The binder covers a long stretch of TolA, a bacterial cell envelope protein. This surface runs from an extended loop near the start of the target chain, across neighbouring helices, to a strand at its end.

Target sequence: MKSIAIAILISCSLSACANKSPTIKVAKNSSINKQLNSQAAEIKQAIEKKFYNISSFSGKSCTLRLQFAPDASLLSVKSEGGDPELCHAALEAASQAKYPPFINDKMYNIFKNAALDFKL

Starting binder: QSPIETYMKEFEGPLYGGNRQFREFEELAEDKNKTAEEKLEELRNMIEEAERDYAYLQKQPLSKEEKKIVDEMYEENMELFKDAYEQVLAQQ

The two are predicted to dock like this:
């Protein structure tokens, strides 16, 4: 009876573990990753606002090379390859976009010469 | 659910790889369906990839500021990945 009770408890524990996904608590907030996520999203959104018909390029890709001044002005944008029609549209959108300021010098150094992939 | 995530996937280059891994880690941490074994395997793969990528970046001609960014991202990511690995082990 004692050995059967122990086996039952062990079996219940194993069943409970098998039915639950382990919890991961993130104890620290990574400030560099959060700032990078925010800055990247702002740049992408600025381009998206000027990118009409993007959904018509499903299955296509393009890579742009963006260069920025410290004040977030676009110094240049070039195609580094991809679908010619998507790349033309992406270049037009990036050239017309209004870019928000960099959060700090660290973000400027990350994004000042950046390749942005459009993959649909 | 951002339209950006549907069409404009990623920035590329040596300074972005650690951030891609961080975003994959966030998805794993929020996942409610993967087993302990699956999460441990993914975390092990993230740790190994981060170590390989960091070793590669140490050999690249990075400026002092770029090196500081790479070091900071690696150290923060590794702390997160290893702590998560220990947490999942403790729940088995």
């Amino acid at each position: 009876m004692k050995s059967i009770a122990i086996a039952i408890l062990i079996s219940c524990s194993l069943s409970a573990c098998a039915n639950k996904s382990p919890t991961i608590k993130v104890a620290k907030n990574s400030s560099i990753n959060k700032q990078l996520n925010s800055q990247a999203a702002e740049i992408k959104q600025a381009i998206e606002k000027k990118f009409y018909n993007i959904s018509s390029f499903s299955g296509k890709s393009c890579t742009l090379r963006l260069q920025f001044a410290p004040d977030a002005s676009l110094l240049s944008v070039k195609s580094e390859g991809g679908d010619p029609e998507l790349c033309h549209a992406a270049l037009e959108a990036a050239s017309q976009a209004k870019y928000p300021p960099f959060i700090n010098d660290k973000m400027y150094n990350i994004f000042k010469n950046a390749a942005l992939d459009f993959k649909l | 659910q951002s339209p950006i995530e549907t069409y404009m996937k990623e920035f590329e280059g040596p300074l972005y790889g650690g951030n891609r891994q961080f975003r994959e880690f966030e998805e794993l941490a929020e996942d409610k369906n993967k087993t302990a074994e699956e999460k441990l395997e993914e975390l092990r793969n993230m740790i190994e990839e981060a170590e390989r990528d960091y070793a590669y970046l140490q050999k690249q001609p990075l400026s002092k500021e770029e090196k500081k960014i790479v070091d900071e991202m690696y150290e923060e990511n590794m702390e997160l990945f290893k702590d998560a690995y220990e947490q999942v082990l403790a729940q088995q």

All structures and binding outcomes here come from computed predictions, with nothing measured. Residues belong to the binder unless marked as the target's.

## Candidate 1

If I4Q + M8E + E10F goes ahead, the starting design is predicted to remain the better binder. Met8 lies against target Lys44, Ile47, Glu48 and Phe118, whereas glutamate finds no steady partner. Gln4 loses isoleucine's contact with target Glu48. Phe10 reaches target Ala40 and Leu116, but the lost hydrophobic packing probably outweighs this.

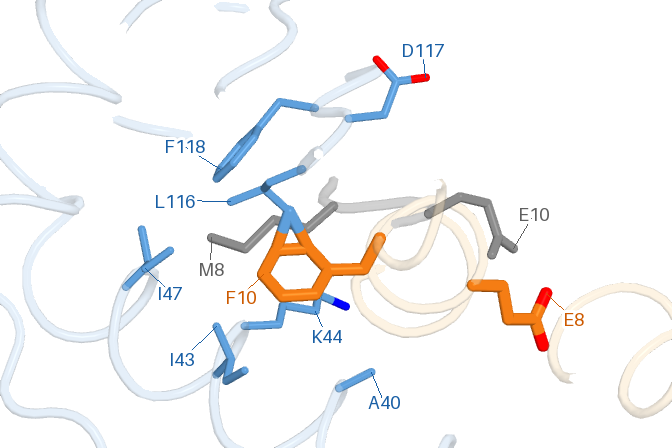
E10F and M8E near target Ala40, Ile47 and Phe118, with old side chains gray, new ones orange and target residues blue. These views use one predicted model apiece and draw its polar contacts as dashes; only those that persist from model to model count as bonds in the text.

## Candidate 2

Given F22L + E76D, the variant is expected to fall far short of the starting design. Phe22 covers target Ser30, Asn33 and Lys34, while leucine keeps only Asn33. The shorter Asp76 trades a hydrogen bond with target Ser30 for a salt bridge with target Lys28. Both swaps may cost reach.

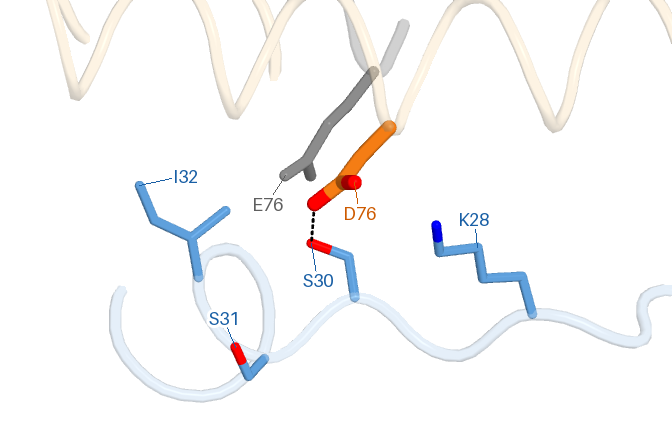
E76D beside target Lys28 and Ser30.

## Candidate 3

Predicted binding with N19L + I69P + V88F worsens sharply, and no reliable pose emerges. Leucine cannot make Asn19's hydrogen bonds to target Asn33 and Asn37. Proline may distort the helix where Ile69 meets target Lys106 and Ile110, and phenylalanine adds bulk against target Pro22 and Ile24.

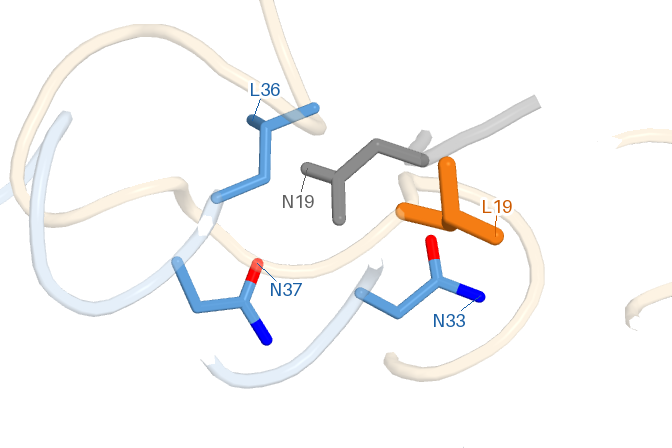
N19L overlaid on the earlier pose, near target Asn33 and Asn37.

## Candidate 4

The modelled grip of the M8L + E76K + Q91T variant loosens greatly, leaving its placement uncertain. The swaps branch the flexible Met8, reverse the charge beside target Ser30, and shorten a glutamine that hydrogen-bonds to target Thr23's backbone. Their effects cannot be separated.

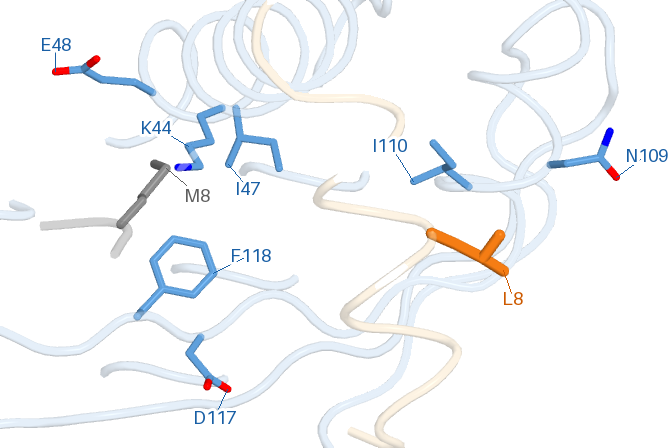
M8L overlaid on the earlier pose, near target Ile47 and Phe118.

## Candidate 5

If K39G + E72N goes ahead, the starting design should stay ahead in predicted binding. Glycine removes Lys39's hydrogen bonds to target Ser21 and the backbone of target Pro22. Neutral Asn72 gives up the salt bridge to target Lys106. Both losses plausibly outweigh small gains elsewhere.

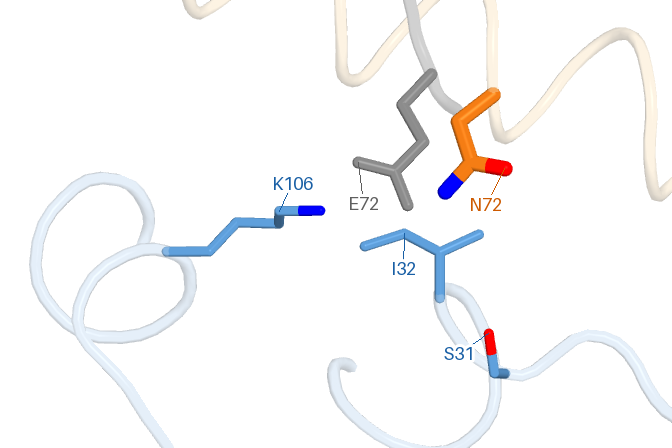
E72N beside target Ile32 and Lys106.

## Candidate 6

Given F22V + N77E + E79D, binding is expected to fall far below the start, with no dependable pose. Valine removes the ring at position 22, and glutamate replaces an amide hydrogen-bonded to target Asn33. Glu79 only grazes target Lys28, so the first two swaps seem likelier causes.

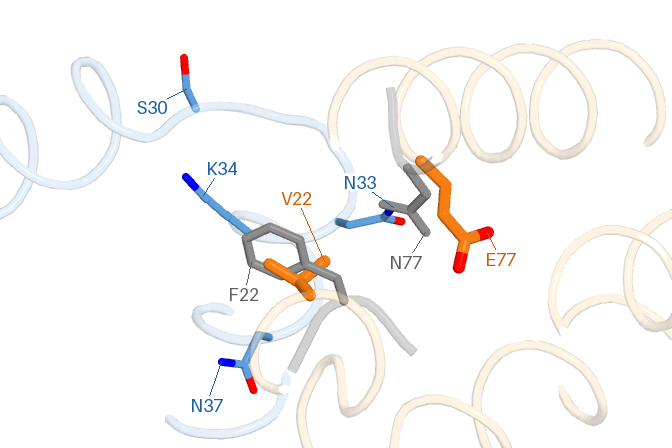
F22V and N77E around target Ser30, Asn33 and Lys34.

## Candidate 7

Computed binding with Y16F + E26R + E72D worsens greatly, and the complex is poorly defined. Phenylalanine lacks the hydroxyl that can bond to target Ile110's backbone. Arg26 puts a positive charge where glutamate pairs with target Lys34, and Asp72 shortens the partner of target Lys106.

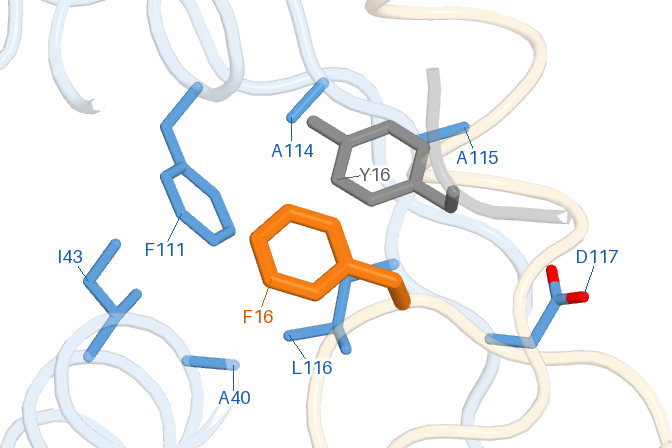
Y16F overlaid on the earlier pose, with target Phe111 and Ala114.

## Candidate 8

The predicted grip of the Y7L + E72W variant loosens severely, and no clear binding mode remains. Tyr7 rests on target Ile54 and Leu120, which leucine may cover less well. Tryptophan replaces the acid facing target Lys106 with a bulky neutral ring.

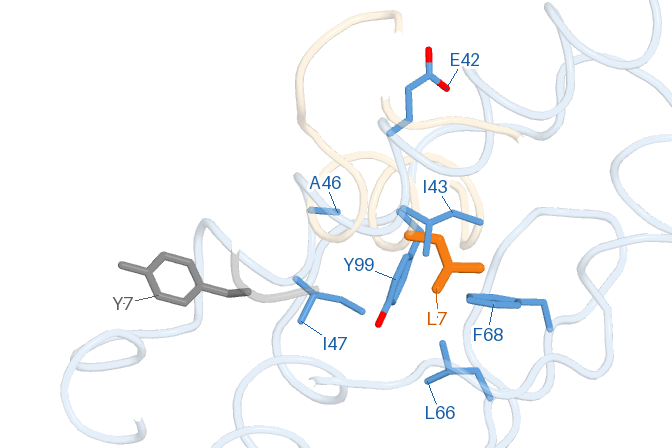
Y7L overlaid on the earlier pose, with target Ile43, Ile47 and Leu66.

## Candidate 9

If L28I + K34I goes ahead, the starting design is predicted to bind far better, as the variant has no settled pose. Leu28 only brushes target Ile24, and Lys34 bonds to target Ser21 through its own backbone. These contacts do not explain so large a drop.

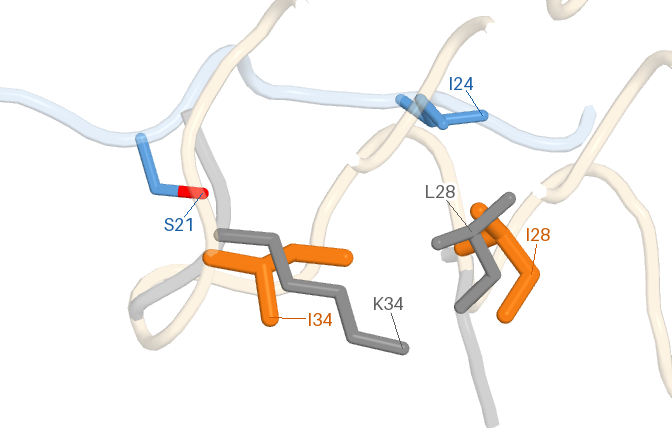
K34I and L28I overlaid on the earlier pose, near target Ser21 and Ile24.

## Candidate 10

Given G18S + F25Y, the variant is expected to bind less well than the starting design. Position 18 still grazes target Asn33, and the ring at 25 still lies on target Val26. Neither added hydroxyl finds a hydrogen bond on the target, but the contacts leave the decline unexplained.

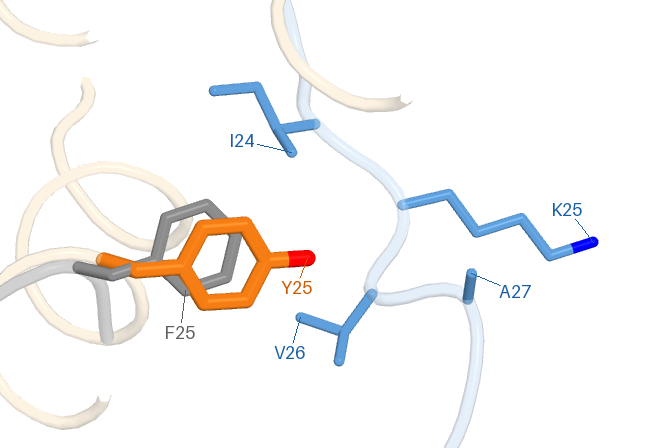
F25Y beside target Ile24 and Val26.

## Candidate 11

Predicted binding with F22Y + V70A improves, and both swaps are carried forward. Tyr22 keeps a ring against target Asn33, although packing with target Ser30 and Lys34 lapses. Position 70 has no steady target contact either way. A hydroxyl may suit this polar surface, but the contacts reveal no clear cause.

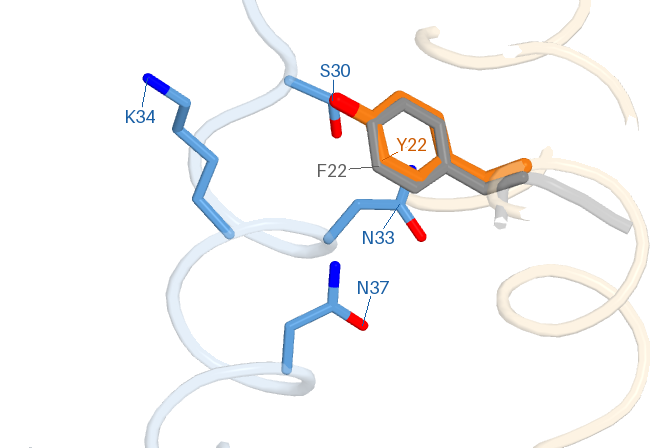
F22Y among target Ser30, Asn33 and Lys34.

## Candidate 12

The modelled grip of the E10Y + N19S variant loosens greatly relative to the best design so far. Tyr10 reaches target Leu36, Ala40 and Phe111, but its backbone bond to target Asp117 disappears, as does Tyr7's to target Lys119. Ser19 seems too short to keep the hydrogen bonds to target Asn33 and Asn37.

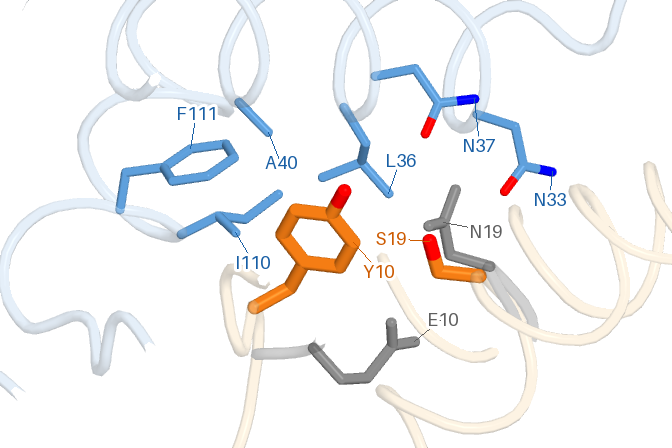
E10Y and N19S near target Asn33, Asn37 and Phe111, with the old binder overlaid on the new pose.

## Candidate 13

If L15Y + V88F goes ahead, the best design so far is predicted to remain much the better binder. Tyr15 still meets target Ile110, and Phe88 still meets target Pro22 and Ile24. However, the pose shifts and Tyr7 leaves target Ile54, Lys119 and Leu120. The larger rings may be pushing the binder out of place.

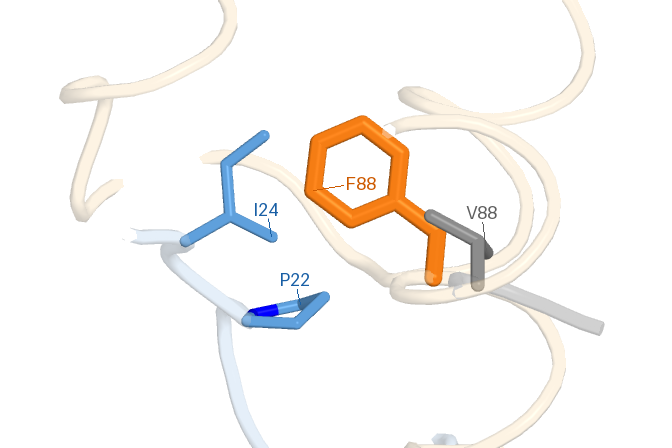
V88F beside target Pro22 and Ile24.

## Candidate 14

Given E10F + F11K + N33T, the variant is expected to surpass the best design so far, and all three swaps are kept. Phe10 takes over Phe11's site among target Ala40, Ile43, Lys44, Phe111, Ala114 and Leu116. Lys11 takes over Glu12's backbone bond to target Ala115 and lies against target Asp117, while Glu12 no longer sits near that like charge.

This one-residue slip probably helps by keeping the hydrophobic site filled while easing repulsion. In candidate 1, Phe10 had to share the area with Phe11. Position 33 only grazes target Ser21, before and after.

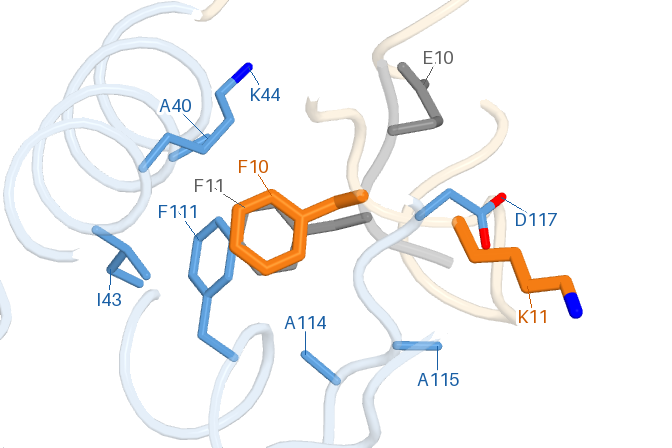
F11K and E10F with target Ile43, Phe111, Ala115 and Asp117.

## Candidate 15

Computed binding with F25Y + E65K + M73Y worsens sharply, and no trustworthy pose is found. Tyrosine may crowd target Ile32 and Asn33, where the flexible Met73 fits. Lys65 brings positive charge close to target Asn109, and Tyr25 again adds a hydroxyl by target Val26. No single swap can be blamed.

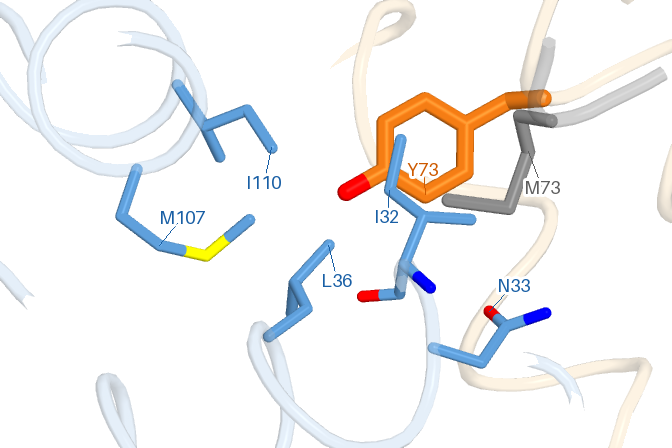
M73Y overlaid on the earlier pose, near target Ile32 and Asn33.

## Candidate 16

The predicted grip of the F10Y + K11F variant loosens greatly, and the pose moves. Tyr10 only skims target Phe111 and Ala114 in the site phenylalanine filled. Phe11 loses the contacts with target Ala115 and Asp117. Adjacent rings may disturb the strand's alignment, and the hydroxyl may be awkward to bury.

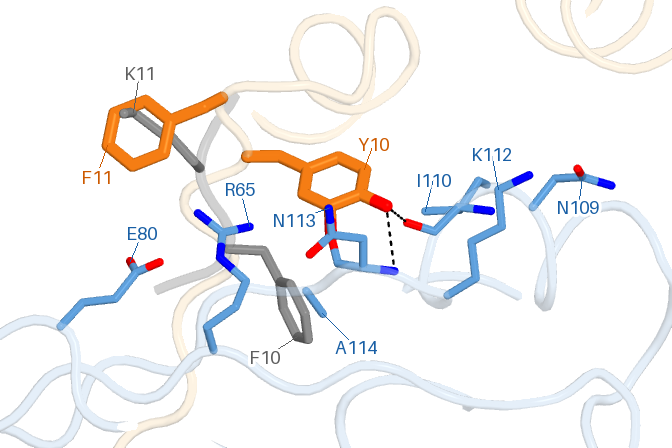
F10Y and K11F near target Arg65, Ile110 and Ala114, with the old binder overlaid on the new pose.

## Candidate 17

If I4R + N19Q goes ahead, the best design so far is expected to bind far better. Arg4 keeps target Glu48 but loses isoleucine's packing with target Lys44 and Gln45. Gln19 still touches target Leu36 yet bonds to neither target Asn33 nor Asn37, suggesting that amide length matters. The pose shifts, and contacts with the target's extended loop are lost.

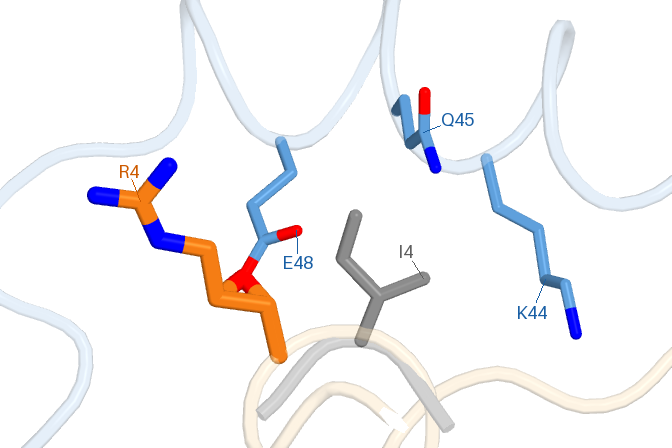
I4R beside target Lys44, Gln45 and Glu48.

## Candidate 18

Given N77S + Q87I, the variant is expected to fall far short of the best design so far. Ser77 loses the hydrogen bond to target Asn33, and Ile87 cannot reproduce glutamine's bond to target Lys25's backbone. The binder shifts and Asn19's bonds vanish too, hinting that these polar anchors support one another.

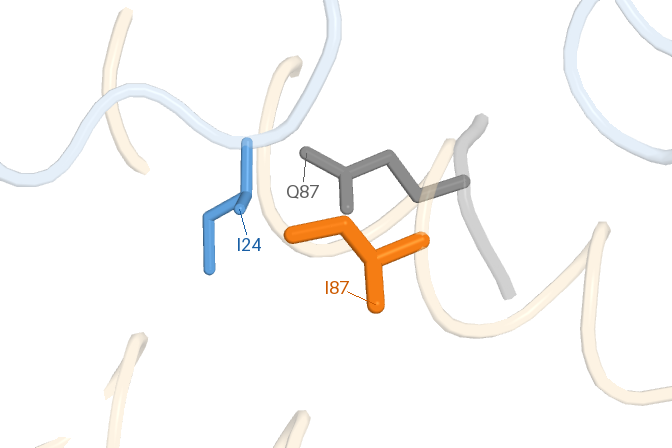
Q87I near target Ile24, with the old binder overlaid on the new pose.

## Candidate 19

Predicted binding with E5D + E65I improves, and both swaps are kept. Glu5 only brushes target Lys44, whereas the shorter aspartate forms a salt bridge. Ile65 turns a glancing contact with target Asn109 into packing against target Asp105, Lys106 and Asn109. Either gain could offset Tyr7's lost packing on target Phe51 and Phe118.

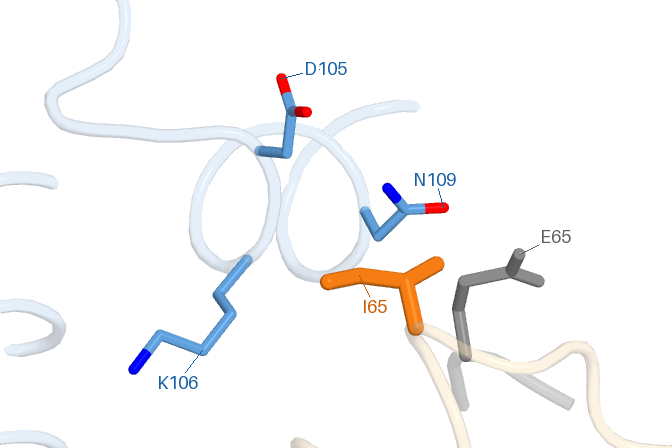
E65I against target Asp105, Lys106 and Asn109.

## What the target favors

Candidate 19 is the overall best, with a confidently modelled interface and far better predicted binding than the start. It carries E5D + E10F + F11K + F22Y + N33T + E65I + V70A.

Final binder: QSPIDTYMKFKEGPLYGGNRQYREFEELAEDKTKTAEEKLEELRNMIEEAERDYAYLQKQPLSKIEKKIADEMYEENMELFKDAYEQVLAQQ

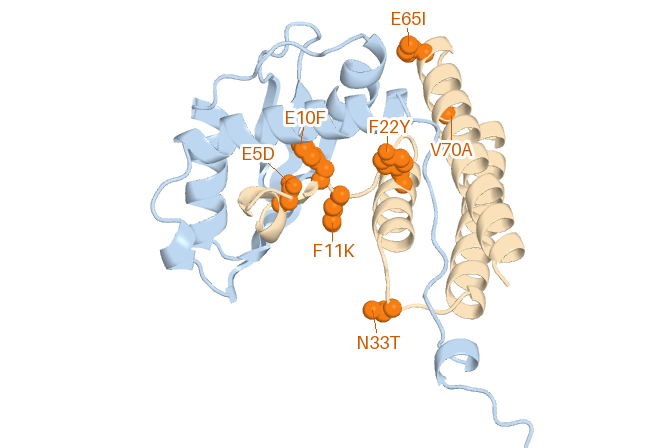
The final complex, with the target pale blue, the binder pale orange and side chains that differ from the start as orange spheres.

Because swaps came in groups, each preference is an inference. The predictions favor backbone pairing with the target's last strand, supported by Ile4, Tyr7, Met8 and a phenylalanine at 10 filling the site by target Ile43 and Phe111. Lysine at 11 suits target Asp117, and acids at 5 and 72 suit target Lys44 and Lys106.

Around target Ser30, Asn33 and Asn37, they favor asparagines at 19 and 77, glutamate at 76 and a ring at 22. Hydrophobic Ile65, Ile69 and Met73 cover the nearby helices. The target's extended loop is held by packing from Phe25 and Val88 and hydrogen bonds from Lys39, Gln87 and Gln91.

The predictions argue against rings at both 10 and 11, charge at 8, extra bulk at 73 or 88, and changes to the length or chemistry of the polar anchors.